# Editing a nanobody against the phage-like element PBSX protein XkdF

The target was the phage-like element PBSX protein XkdF, from an uncultured Caudovirales phage.

Target sequence: MATRSRIGVELEGGKVISVYCHHDGYISGVGTDLMEKFPNGTDSSEVEEYIKEGDRSSVDLSYKEWRDERCPPKRRETVSLFFDGDIEEYGYLYTAEGEWLVKKSGSQVERDPVPLAYVLSGTVNI

Starting nanobody, numbered sequentially along the chain: DVQLVESGGGLVQPGGSLRLSCAASESISSNDLLAWYRQGPGEQRELVAVIFSGGNTYYADSVKGRFTISRDNAKNMVYLLMSNLRPEDTAVYYCNRIAYRPWGQGTQVTVSS

Predicted complex (target, then binder):
Amino acid sequence: MATRSRIGVELEGGKVISVYCHHDGYISGVGTDLMEKFPNGTDSSEVEEYIKEGDRSSVDLSYKEWRDERCPPKRRETVSLFFDGDIEEYGYLYTAEGEWLVKKSGSQVERDPVPLAYVLSGTVNI
Amino acid sequence: DVQLVESGGGLVQPGGSLRLSCAASESISSNDLLAWYRQGPGEQRELVAVIFSGGNTYYADSVKGRFTISRDNAKNMVYLLMSNLRPEDTAVYYCNRIAYRPWGQGTQVTVSS
């Protein structure tokens, strides 16, 4: 089941760059893949370089690789703005603290972004 | 705009205990998640503990069983009770809302014999 997501990284000064990810945006898809590829504690410059590759089909397949198409990252002025107004189903953000946060878009439950590790462990539902 | 001010740090011997406090300038009852973070010398700031408005708590593996986060919404306070402290717990401790900036000044905890 295809579920869209937005994947971002917090830059120095609190700004964010982010890309669209077309497939498997749910926790057991993109969530699991991001934590495996960039475990908490990863140097955020590695995640930044990954985001600079542009929009993606999946965590391991960029649009460039998939369609020979370049869709550069978008900028957000704050972490809050990255998570607000999101039309994708999931937002994943690698923070300057070296951890993933996740938020699911939806009108039924108002919830702050939560640490992805706690969602993956089943400790917190979103 | 809520300001969060950390206090209660100090010098403590290994195995000792310390309670950190976080005072909010305004009501914190609307904040679903509140947290303590810490940053050791030359290290990246890391999440230590999280508490929901409903009272559920989550801890980093390195502090599980030794630290307790709590909140008192009526007093606009968040606490971190630290027990059985180790030298590796030495850090500046910060209180903040999850996903919010900027950071406060923090409070220094030093665990040294």
């Amino acid at each position: 089941m295809a579920t869209r997501s937005r994947i971002g990284v917090e830059l120095e000064g609190g700004k964010v760059i982010s890309v669209y990810c077309h497939h498997d945006g749910y926790i057991s898809g993109v969530g699991t893949d991001l934590m495996e590829k960039f475990p908490n504690g990863t140097d955020s410059s590695e995640v930044e370089e990954y985001i600079k590759e542009g929009d993606r089909s999946s965590v391991d397949l960029s649009y460039k690789e998939w369609r020979d198409e370049r869709c550069p990252p978008k900028r957000r002025e704050t972490v809050s703005l990255f998570f607000d107004g999101d039309i994708e189903e999931y937002g994943y953000l690698y923070t300057a603290e070296g951890e993933w946060l996740v938020k699911k878009s939806g009108s039924q439950v108002e919830r702050d972004p939560v640490p992805l590790a706690y969602v993956l462990s089943g400790t917190v539902n979103i | 705009d809520v300001q969060l001010v950390e206090s209660g740090g100090g010098l403590v011997q290994p195995g000792g205990s310390l309670r950190l406090s976080c005072a909010a300038s305004e009501s914190i009852s609307s904040n679903d998640l509140l947290a303590w973070y810490r940053q050791g010398p030359g290290e990246q700031r890391e999440l230590v503990a999280v508490i929901f408005s409903g009272g559920n708590t989550y801890y980093a593996d390195s502090v599980k069983g030794r630290f307790t986060i709590s909140r008192d919404n009526a007093k606009n306070m968040v606490y971190l009770l630290m027990s059985n402290l180790r030298p590796e717990d030495t850090a500046v401790y910060y209180c903040n809302r999850i996903a919010y900036r900027p950071w406060g000044q923090g409070t220094q905890v030093t665990v040294s014999s």

Nothing was measured in a lab: structures and outcomes alike were computed predictions.

## CDR2, CDR3 and their neighbors

The first mutant carried Asn56Arg, at a binder CDR2 position with no steady target contact. Bearing this substitution, the binder was predicted to bind less strongly than the starting design, which served as the baseline. The mutant had no reliable pose, and the contacts did not explain the decline.

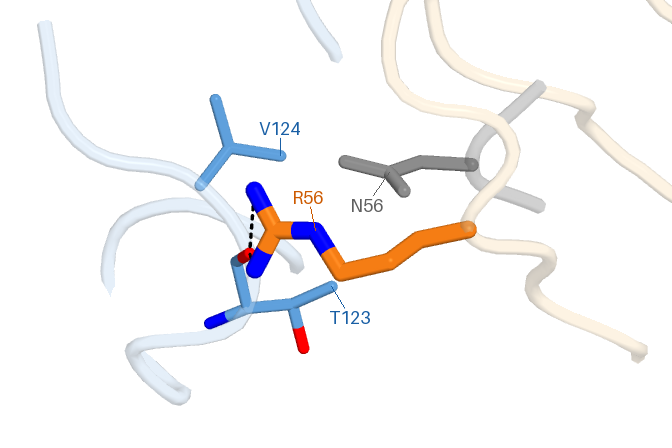
Asn56Arg near target Thr123 and Val124, with the old side chain gray, the new one orange and target residues blue. The close-ups each come from a single predicted structure, whose polar contacts are dashed; the description keeps to bonds found in a majority of the models.

The next mutant paired Phe52Ile in CDR2 with Arg101Lys in CDR3. The phenylalanine had rested on target Val124, and the arginine had formed salt bridges with target Glu10 and Glu97. This variant was predicted to bind far worse. No trustworthy placement emerged, so keeping the positive charge had not safeguarded the pair, though either edit could have been responsible.

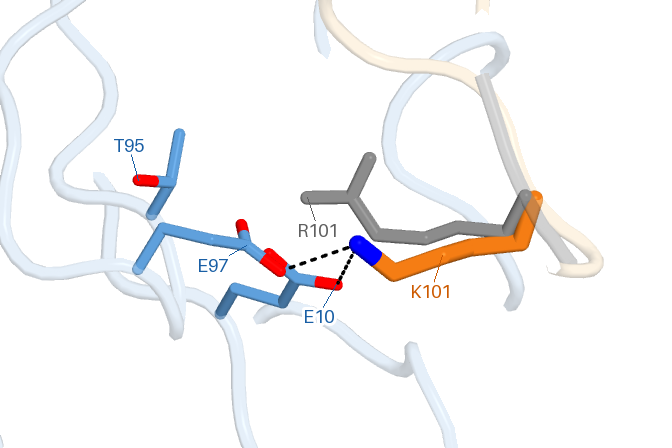
Arg101Lys with target Glu10, Thr95 and Glu97.

Arg101Ser changed that salt-bridging arginine alone. Its predicted effect was strongly unfavorable. The pose became uncertain, plausibly because a short, neutral serine could neither span the two target glutamates nor balance their charge.

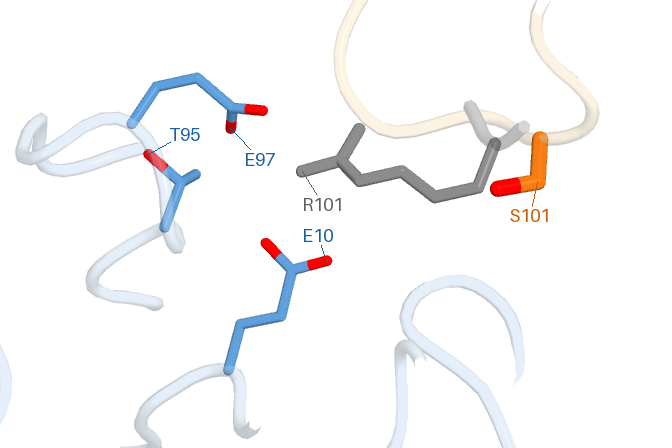
Arg101Ser with target Glu10, Thr95 and Glu97.

Leu33His in CDR1 and Ala99Arg in CDR3 replaced residues lying against target Val114 and Pro113, respectively. Introducing them lowered the predicted affinity sharply, and the complex could not be modelled with confidence. Both put larger polar groups against nonpolar loop residues, a possible mismatch in either case.

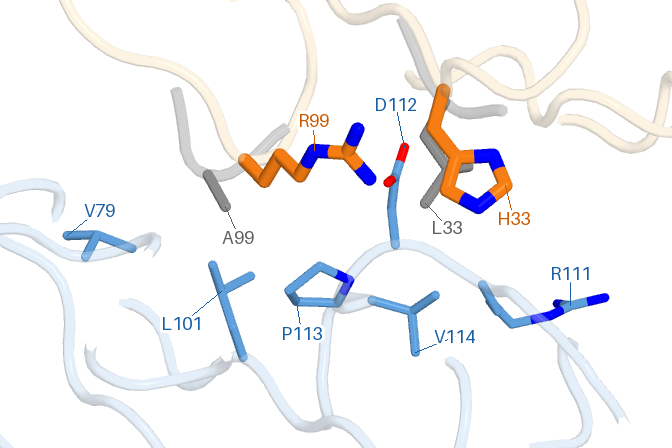
Ala99Arg and Leu33His, laid onto the earlier design's pose, with target Val79, Leu101, Pro113 and Val114.

Phe52His swapped the ring touching target Val124 for a smaller, more polar one. With this substitution, the binder was expected to bind less strongly. Its position was unresolved, but histidine probably offered the valine a poorer hydrophobic partner.

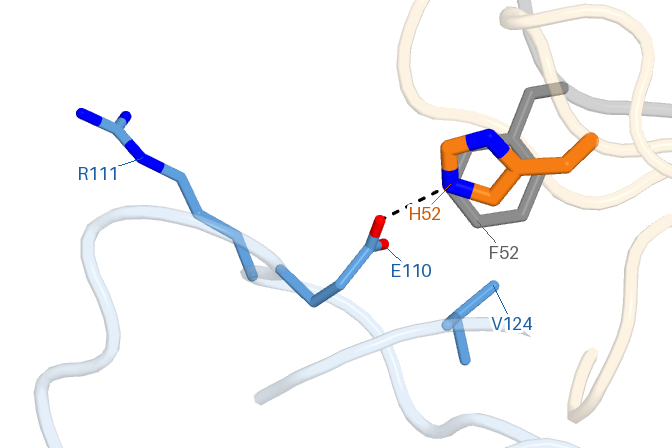
Phe52His with target Glu110, Arg111 and Val124.

Tyr58Leu and Ala99Asn came next. The CDR2 tyrosine had covered target Tyr118, Thr123 and Val124, while the alanine had met target Pro113. The variant was predicted to bind much worse and had no dependable pose. Asparagine may have been too large or polar for the alanine's place, although the leucine's share was unknown.

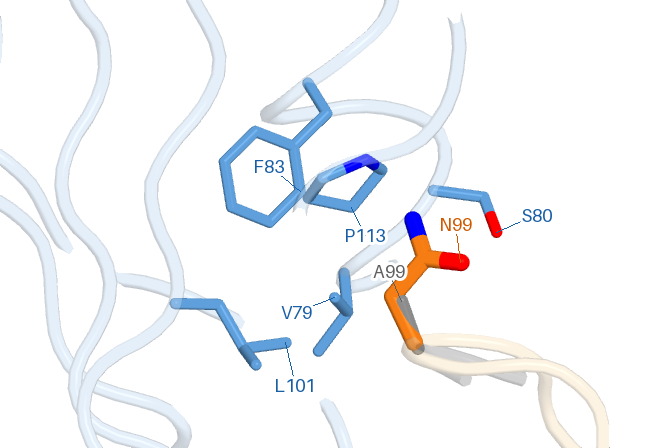
Ala99Asn with target Val79, Phe83, Leu101 and Pro113.

Ile98Tyr and Arg101Met altered two CDR3 residues, one touching target Leu101 and the other bridging target Glu10 and Glu97. The computed effect was highly unfavorable, again without a settled pose. Methionine had length but no charge, and tyrosine may have crowded the target's leucine. None of the edits so far was kept.

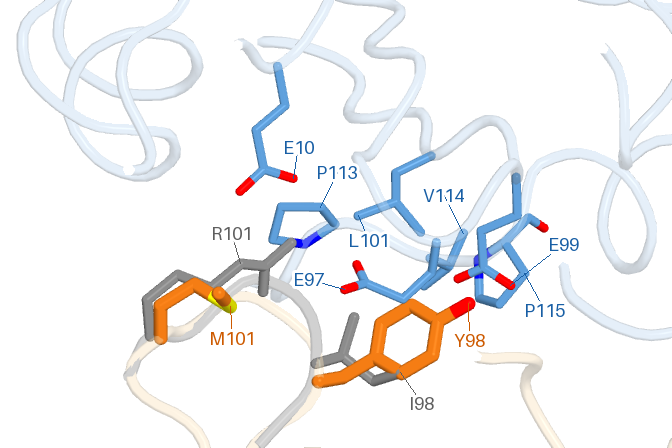
Ile98Tyr and Arg101Met, laid onto the earlier design's pose, with target Glu10, Glu97, Leu101 and Pro115.

## The surface around target Pro115 and Tyr118

Asp32Phe in CDR1 and Val50Tyr in CDR2 enlarged two residues that had only grazed the target, the aspartate at Arg111 and Asp112 and the valine at Tyr118. Introducing them raised the predicted affinity, and this mutant became the baseline.

Binder Tyr50 hydrogen-bonded to target Glu99 and lay against target Pro115 and Tyr118, while binder Phe32 merely brushed target Asp112. Hydrogen bonds also appeared from the binder's Leu33 backbone to target Asp112, and from binder Tyr37 to target Glu99. The tyrosine's longer reach offered one explanation, as did removing a negative charge near target Asp112, but the edits were not separated.

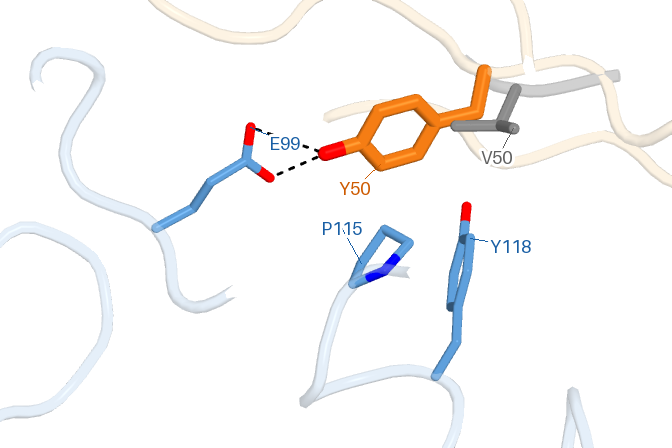
Val50Tyr with target Glu99, Pro115 and Tyr118.

Phe52Met was then combined with Arg101Gln. In the new baseline, the phenylalanine touched target Val114 and Val124, and the arginine leaned on target Val79 besides forming its two salt bridges. Bearing both substitutions, the binder was predicted to bind far less strongly. No reliable pose was found. Glutamine's lack of charge was a likely cause, given the earlier serine result.

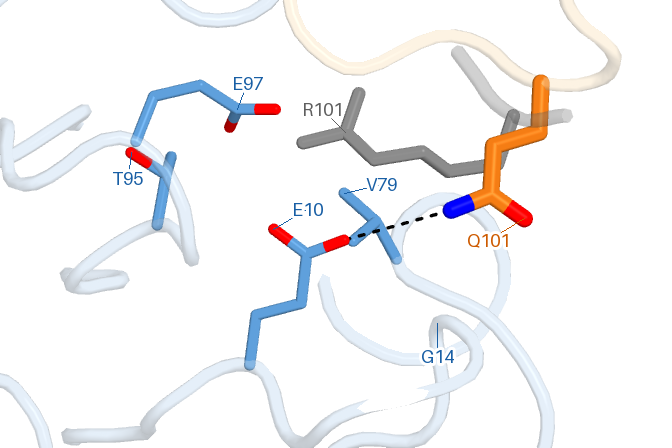
Arg101Gln with target Glu10, Val79 and Glu97.

Tyr58Glu and Arg101His replaced the ring resting on target Tyr118 and the arginine between the target glutamates. This variant was also expected to bind far worse. Binder Glu58 touched target Tyr118 and hydrogen-bonded to target Thr123. Binder His101 hydrogen-bonded to target Glu10 and met target Gly14, but both salt bridges were gone. The binder's framework also lost the Tyr37 bond to target Glu99 and the Trp103 contact with target Glu97, suggesting that the acidic patch was held more loosely.

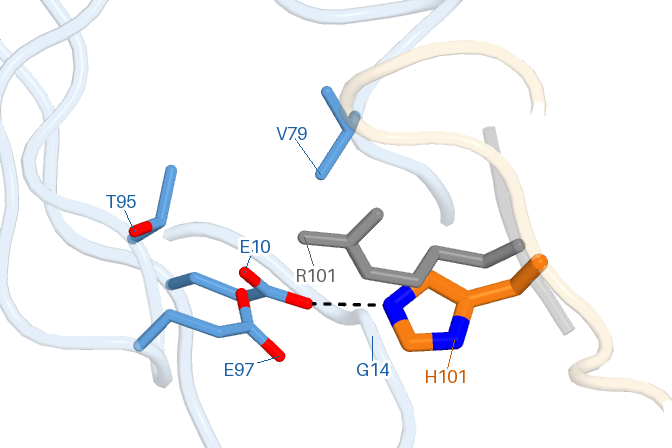
Arg101His with target Glu10, Gly14 and Glu97.

Phe52Tyr and Tyr58Asn changed the CDR2 residues that touched target Val114 and Val124, and target Tyr118, respectively. The prediction was unfavorable. Binder Tyr52 kept only the Val124 contact, while binder Asn58 packed against and hydrogen-bonded to target Tyr118, and binder Ile98 reached target Pro115. The extra hydrogen bond perhaps could not repay the more polar surface at these two positions.

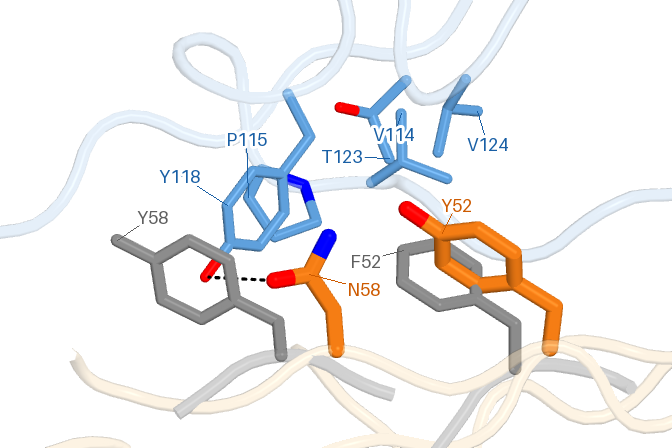
Phe52Tyr and Tyr58Asn with target Val114, Tyr118 and Val124.

Leu33Ile and Phe52Met both replaced residues touching target Val114. The leucine had also contacted target Asp112, and the phenylalanine target Val124. Introducing the pair left the predicted affinity about the same, and the baseline stood. Binder Ile33 lost Val114 but kept its backbone bond to target Asp112, while binder Met52 touched both valines. Binder Tyr58 and Ile98 added contacts with target Val124 and Pro115, respectively. A flexible hydrophobic side chain could apparently substitute for the ring here.

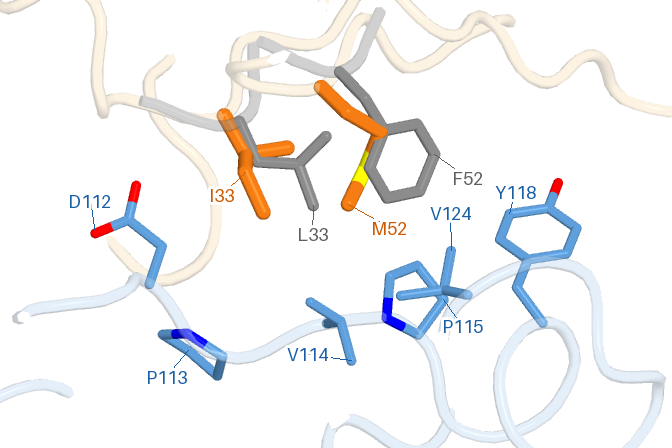
Leu33Ile and Phe52Met with target Asp112, Val114 and Val124.

Arg101Asn replaced only the arginine engaging target Glu10, Glu97 and Val79. Bearing it, the binder was predicted to bind much less strongly. The asparagine scarcely reached target Glu10, Gly14 and Val79. In the binder's framework, Tyr37 lost its bond to target Glu99, and Gln44 let go of target Ala96 and Glu97. The arginine thus seemed to steady neighboring contacts as well as its own.

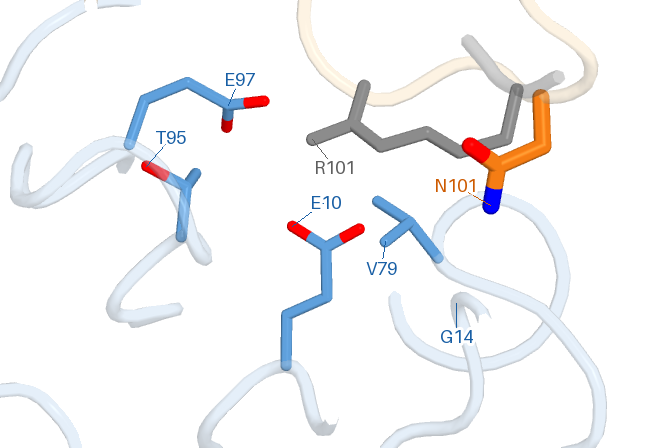
Arg101Asn with target Glu10, Gly14, Val79 and Glu97.

Tyr58Ile exchanged the ring on target Tyr118 for a branched aliphatic side chain. This variant was predicted to bind better and became the baseline. The isoleucine touched target Tyr118 and Thr123, and binder Phe52 gained target Pro115. A compact hydrophobic residue may have let CDR2 settle more snugly. The similar leucine had been tried only with Ala99Asn on an earlier baseline, so it offered no fair comparison.

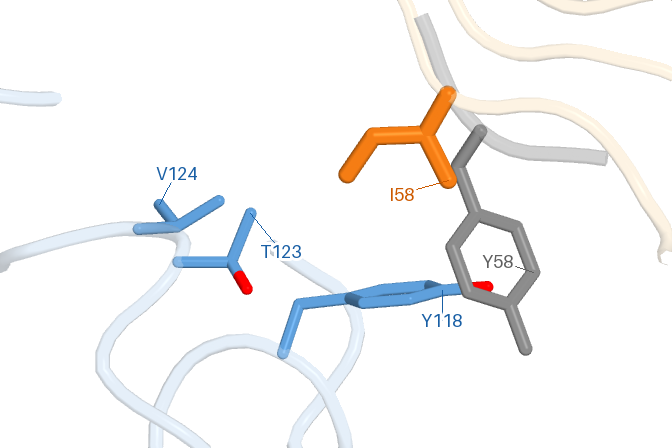
Tyr58Ile with target Tyr118, Thr123 and Val124.

Tyr50His and Ser53His changed two CDR2 hydrogen-bonding residues. The tyrosine had bonded to target Glu99 while covering target Pro115 and Tyr118, and the serine had bonded to target Glu110. The modelled effect was strongly unfavorable. Binder His50 kept the packing but bonded to target Tyr118 instead, binder His53 made no lasting contact, and binder Phe52 lost target Pro115. Giving up both glutamate bonds may have been costly, though neither edit could be blamed alone.

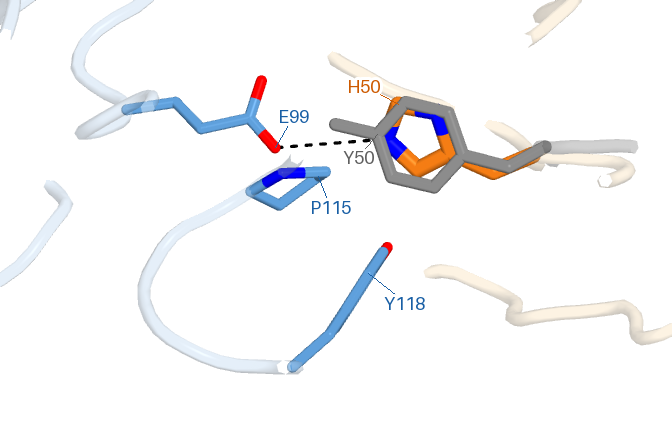
Tyr50His with target Glu99, Pro115 and Tyr118.

## CDR1 and the target loop around Arg111

Asn31Ile in CDR1 was paired with Tyr100His in CDR3. The asparagine had only skimmed target Arg111 and Asp112, and the tyrosine had no consistent partner. Introducing these edits raised the predicted affinity, and both entered the baseline.

Neither new side chain made a substantial contact. Instead, binder Phe32 now packed against target Arg111, Val114 and Val124. Binder Leu33 lost target Val114 and its backbone bond to target Asp112, and binder Phe52 lost target Pro115. The benefit was probably indirect, through a repositioned CDR1, and could not be assigned to one edit.

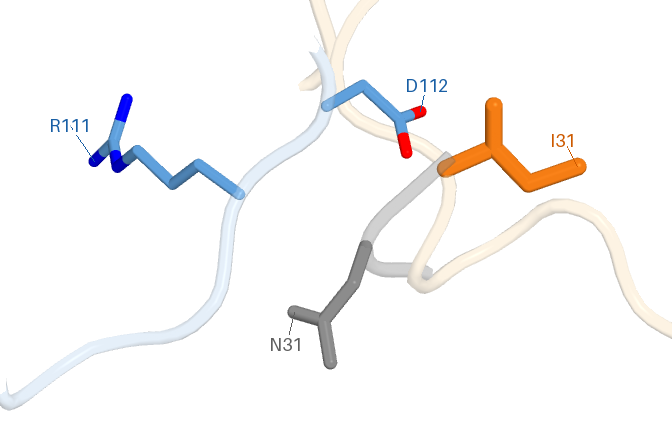
Asn31Ile with target Arg111 and Asp112.

Leu33Ile and Arg101Lys followed. The leucine now rested on target Pro115, and the arginine still engaged target Glu10, Glu97 and Val79. With these substitutions, the binder was predicted to bind far less strongly. Binder Lys101 kept both salt bridges but lost Val79, and binder Ile33 moved to target Val114. Binder Phe32 and Ile98 gained loop contacts, while binder Tyr37 stopped packing against target Glu99. Since Leu33Ile had been tolerated in an earlier pair, suspicion fell on lysine, which lacked arginine's broad, flat guanidinium group.

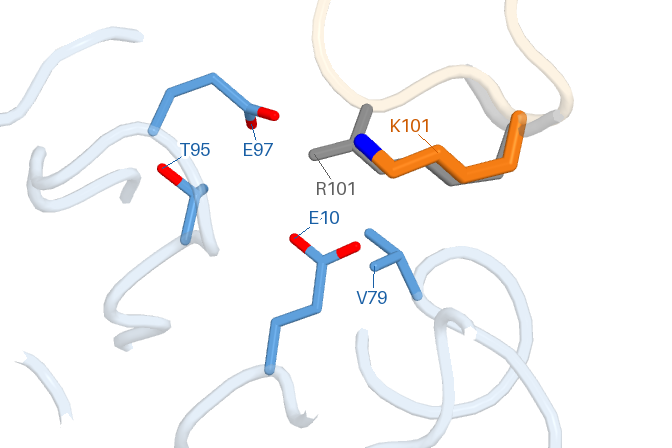
Arg101Lys with target Glu10, Val79 and Glu97.

Phe32Asp and Tyr50Thr removed two rings. The first had touched target Arg111, Val114 and Val124, and the second target Glu99, Pro115 and Tyr118. The variant was predicted to bind about equally well, so the baseline stayed. Binder Asp32 hardly touched target Asp112, while binder Thr50 packed against and hydrogen-bonded to target Tyr118. Binder Leu33 shifted from target Pro115 to Val114, and binder Phe52 and Ile58 gained target Tyr118 and Thr123, respectively. This repacking may have offset the losses.

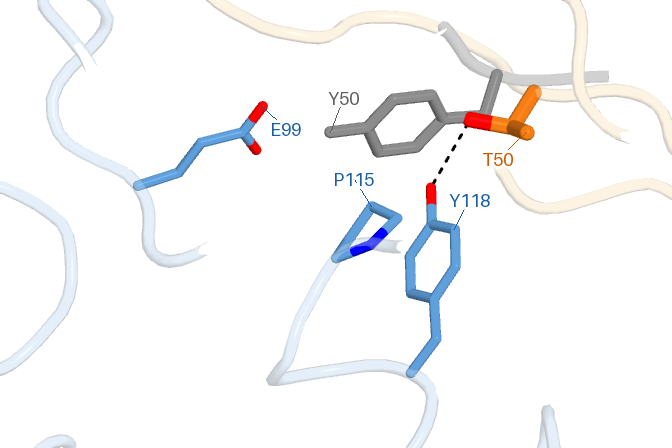
Tyr50Thr with target Glu99, Pro115 and Tyr118.

Phe32Asp was also made alone, removing the ring from target Arg111, Val114 and Val124 while leaving binder Tyr50 in place. The predicted effect was strongly unfavorable. The aspartate formed a salt bridge with target Arg111, and binder Ala99 reached target Phe83, but these apparently could not replace the hydrophobic packing. Because the same edit had been tolerated beside binder Thr50, positions 32 and 50 appeared to depend on each other.

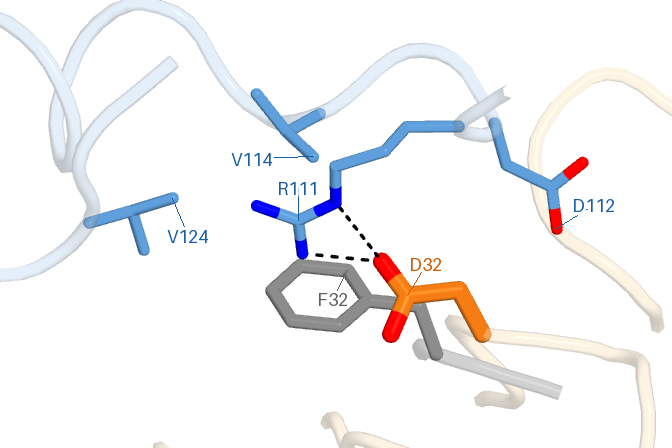
Phe32Asp with target Arg111, Asp112, Val114 and Val124.

## The whole interface

The best design carried Asn31Ile, Asp32Phe, Val50Tyr, Tyr58Ile and Tyr100His. It was predicted to bind far better than the start, with a confidently modelled interface.

Final sequence: DVQLVESGGGLVQPGGSLRLSCAASESISSIFLLAWYRQGPGEQRELVAYIFSGGNTIYADSVKGRFTISRDNAKNMVYLLMSNLRPEDTAVYYCNRIAHRPWGQGTQVTVSS

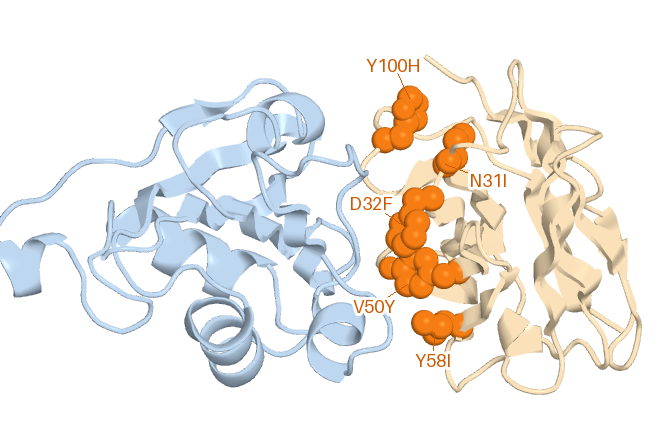
The final complex, with the target pale blue, the binder pale orange and side chains that differ from the start as orange spheres.

Above all, the predictions favored arginine at binder position 101, bridging target Glu10 and Glu97 and leaning on target Val79. Every mutant that replaced it fared far worse, even with lysine. The binder's unedited Tyr37, Gln44, Arg45 and Trp103 also gathered around target Glu97, and binder Arg97 paired with target Asp112.

Along the target's stretch from Arg111 to Val124, the predictions favored mostly hydrophobic binder residues: phenylalanine at 32, leucine at 33, phenylalanine or possibly methionine at 52, and isoleucine at 58. Binder Tyr50 combined packing with a hydrogen bond to target Glu99, although threonine served about as well when paired with Asp32. Binder Ile98 and the small Ala99, facing target Leu101 and Pro113, were worth keeping, though they were only changed in pairs.

The predictions argued against replacing binder Arg101, placing arginine at 56 or polar rings at 52, and putting aspartate at 32 while Tyr50 remained. More tentatively, they disfavored larger polar residues at 99. On this target, a new hydrogen bond or salt bridge did not reliably make up for lost packing.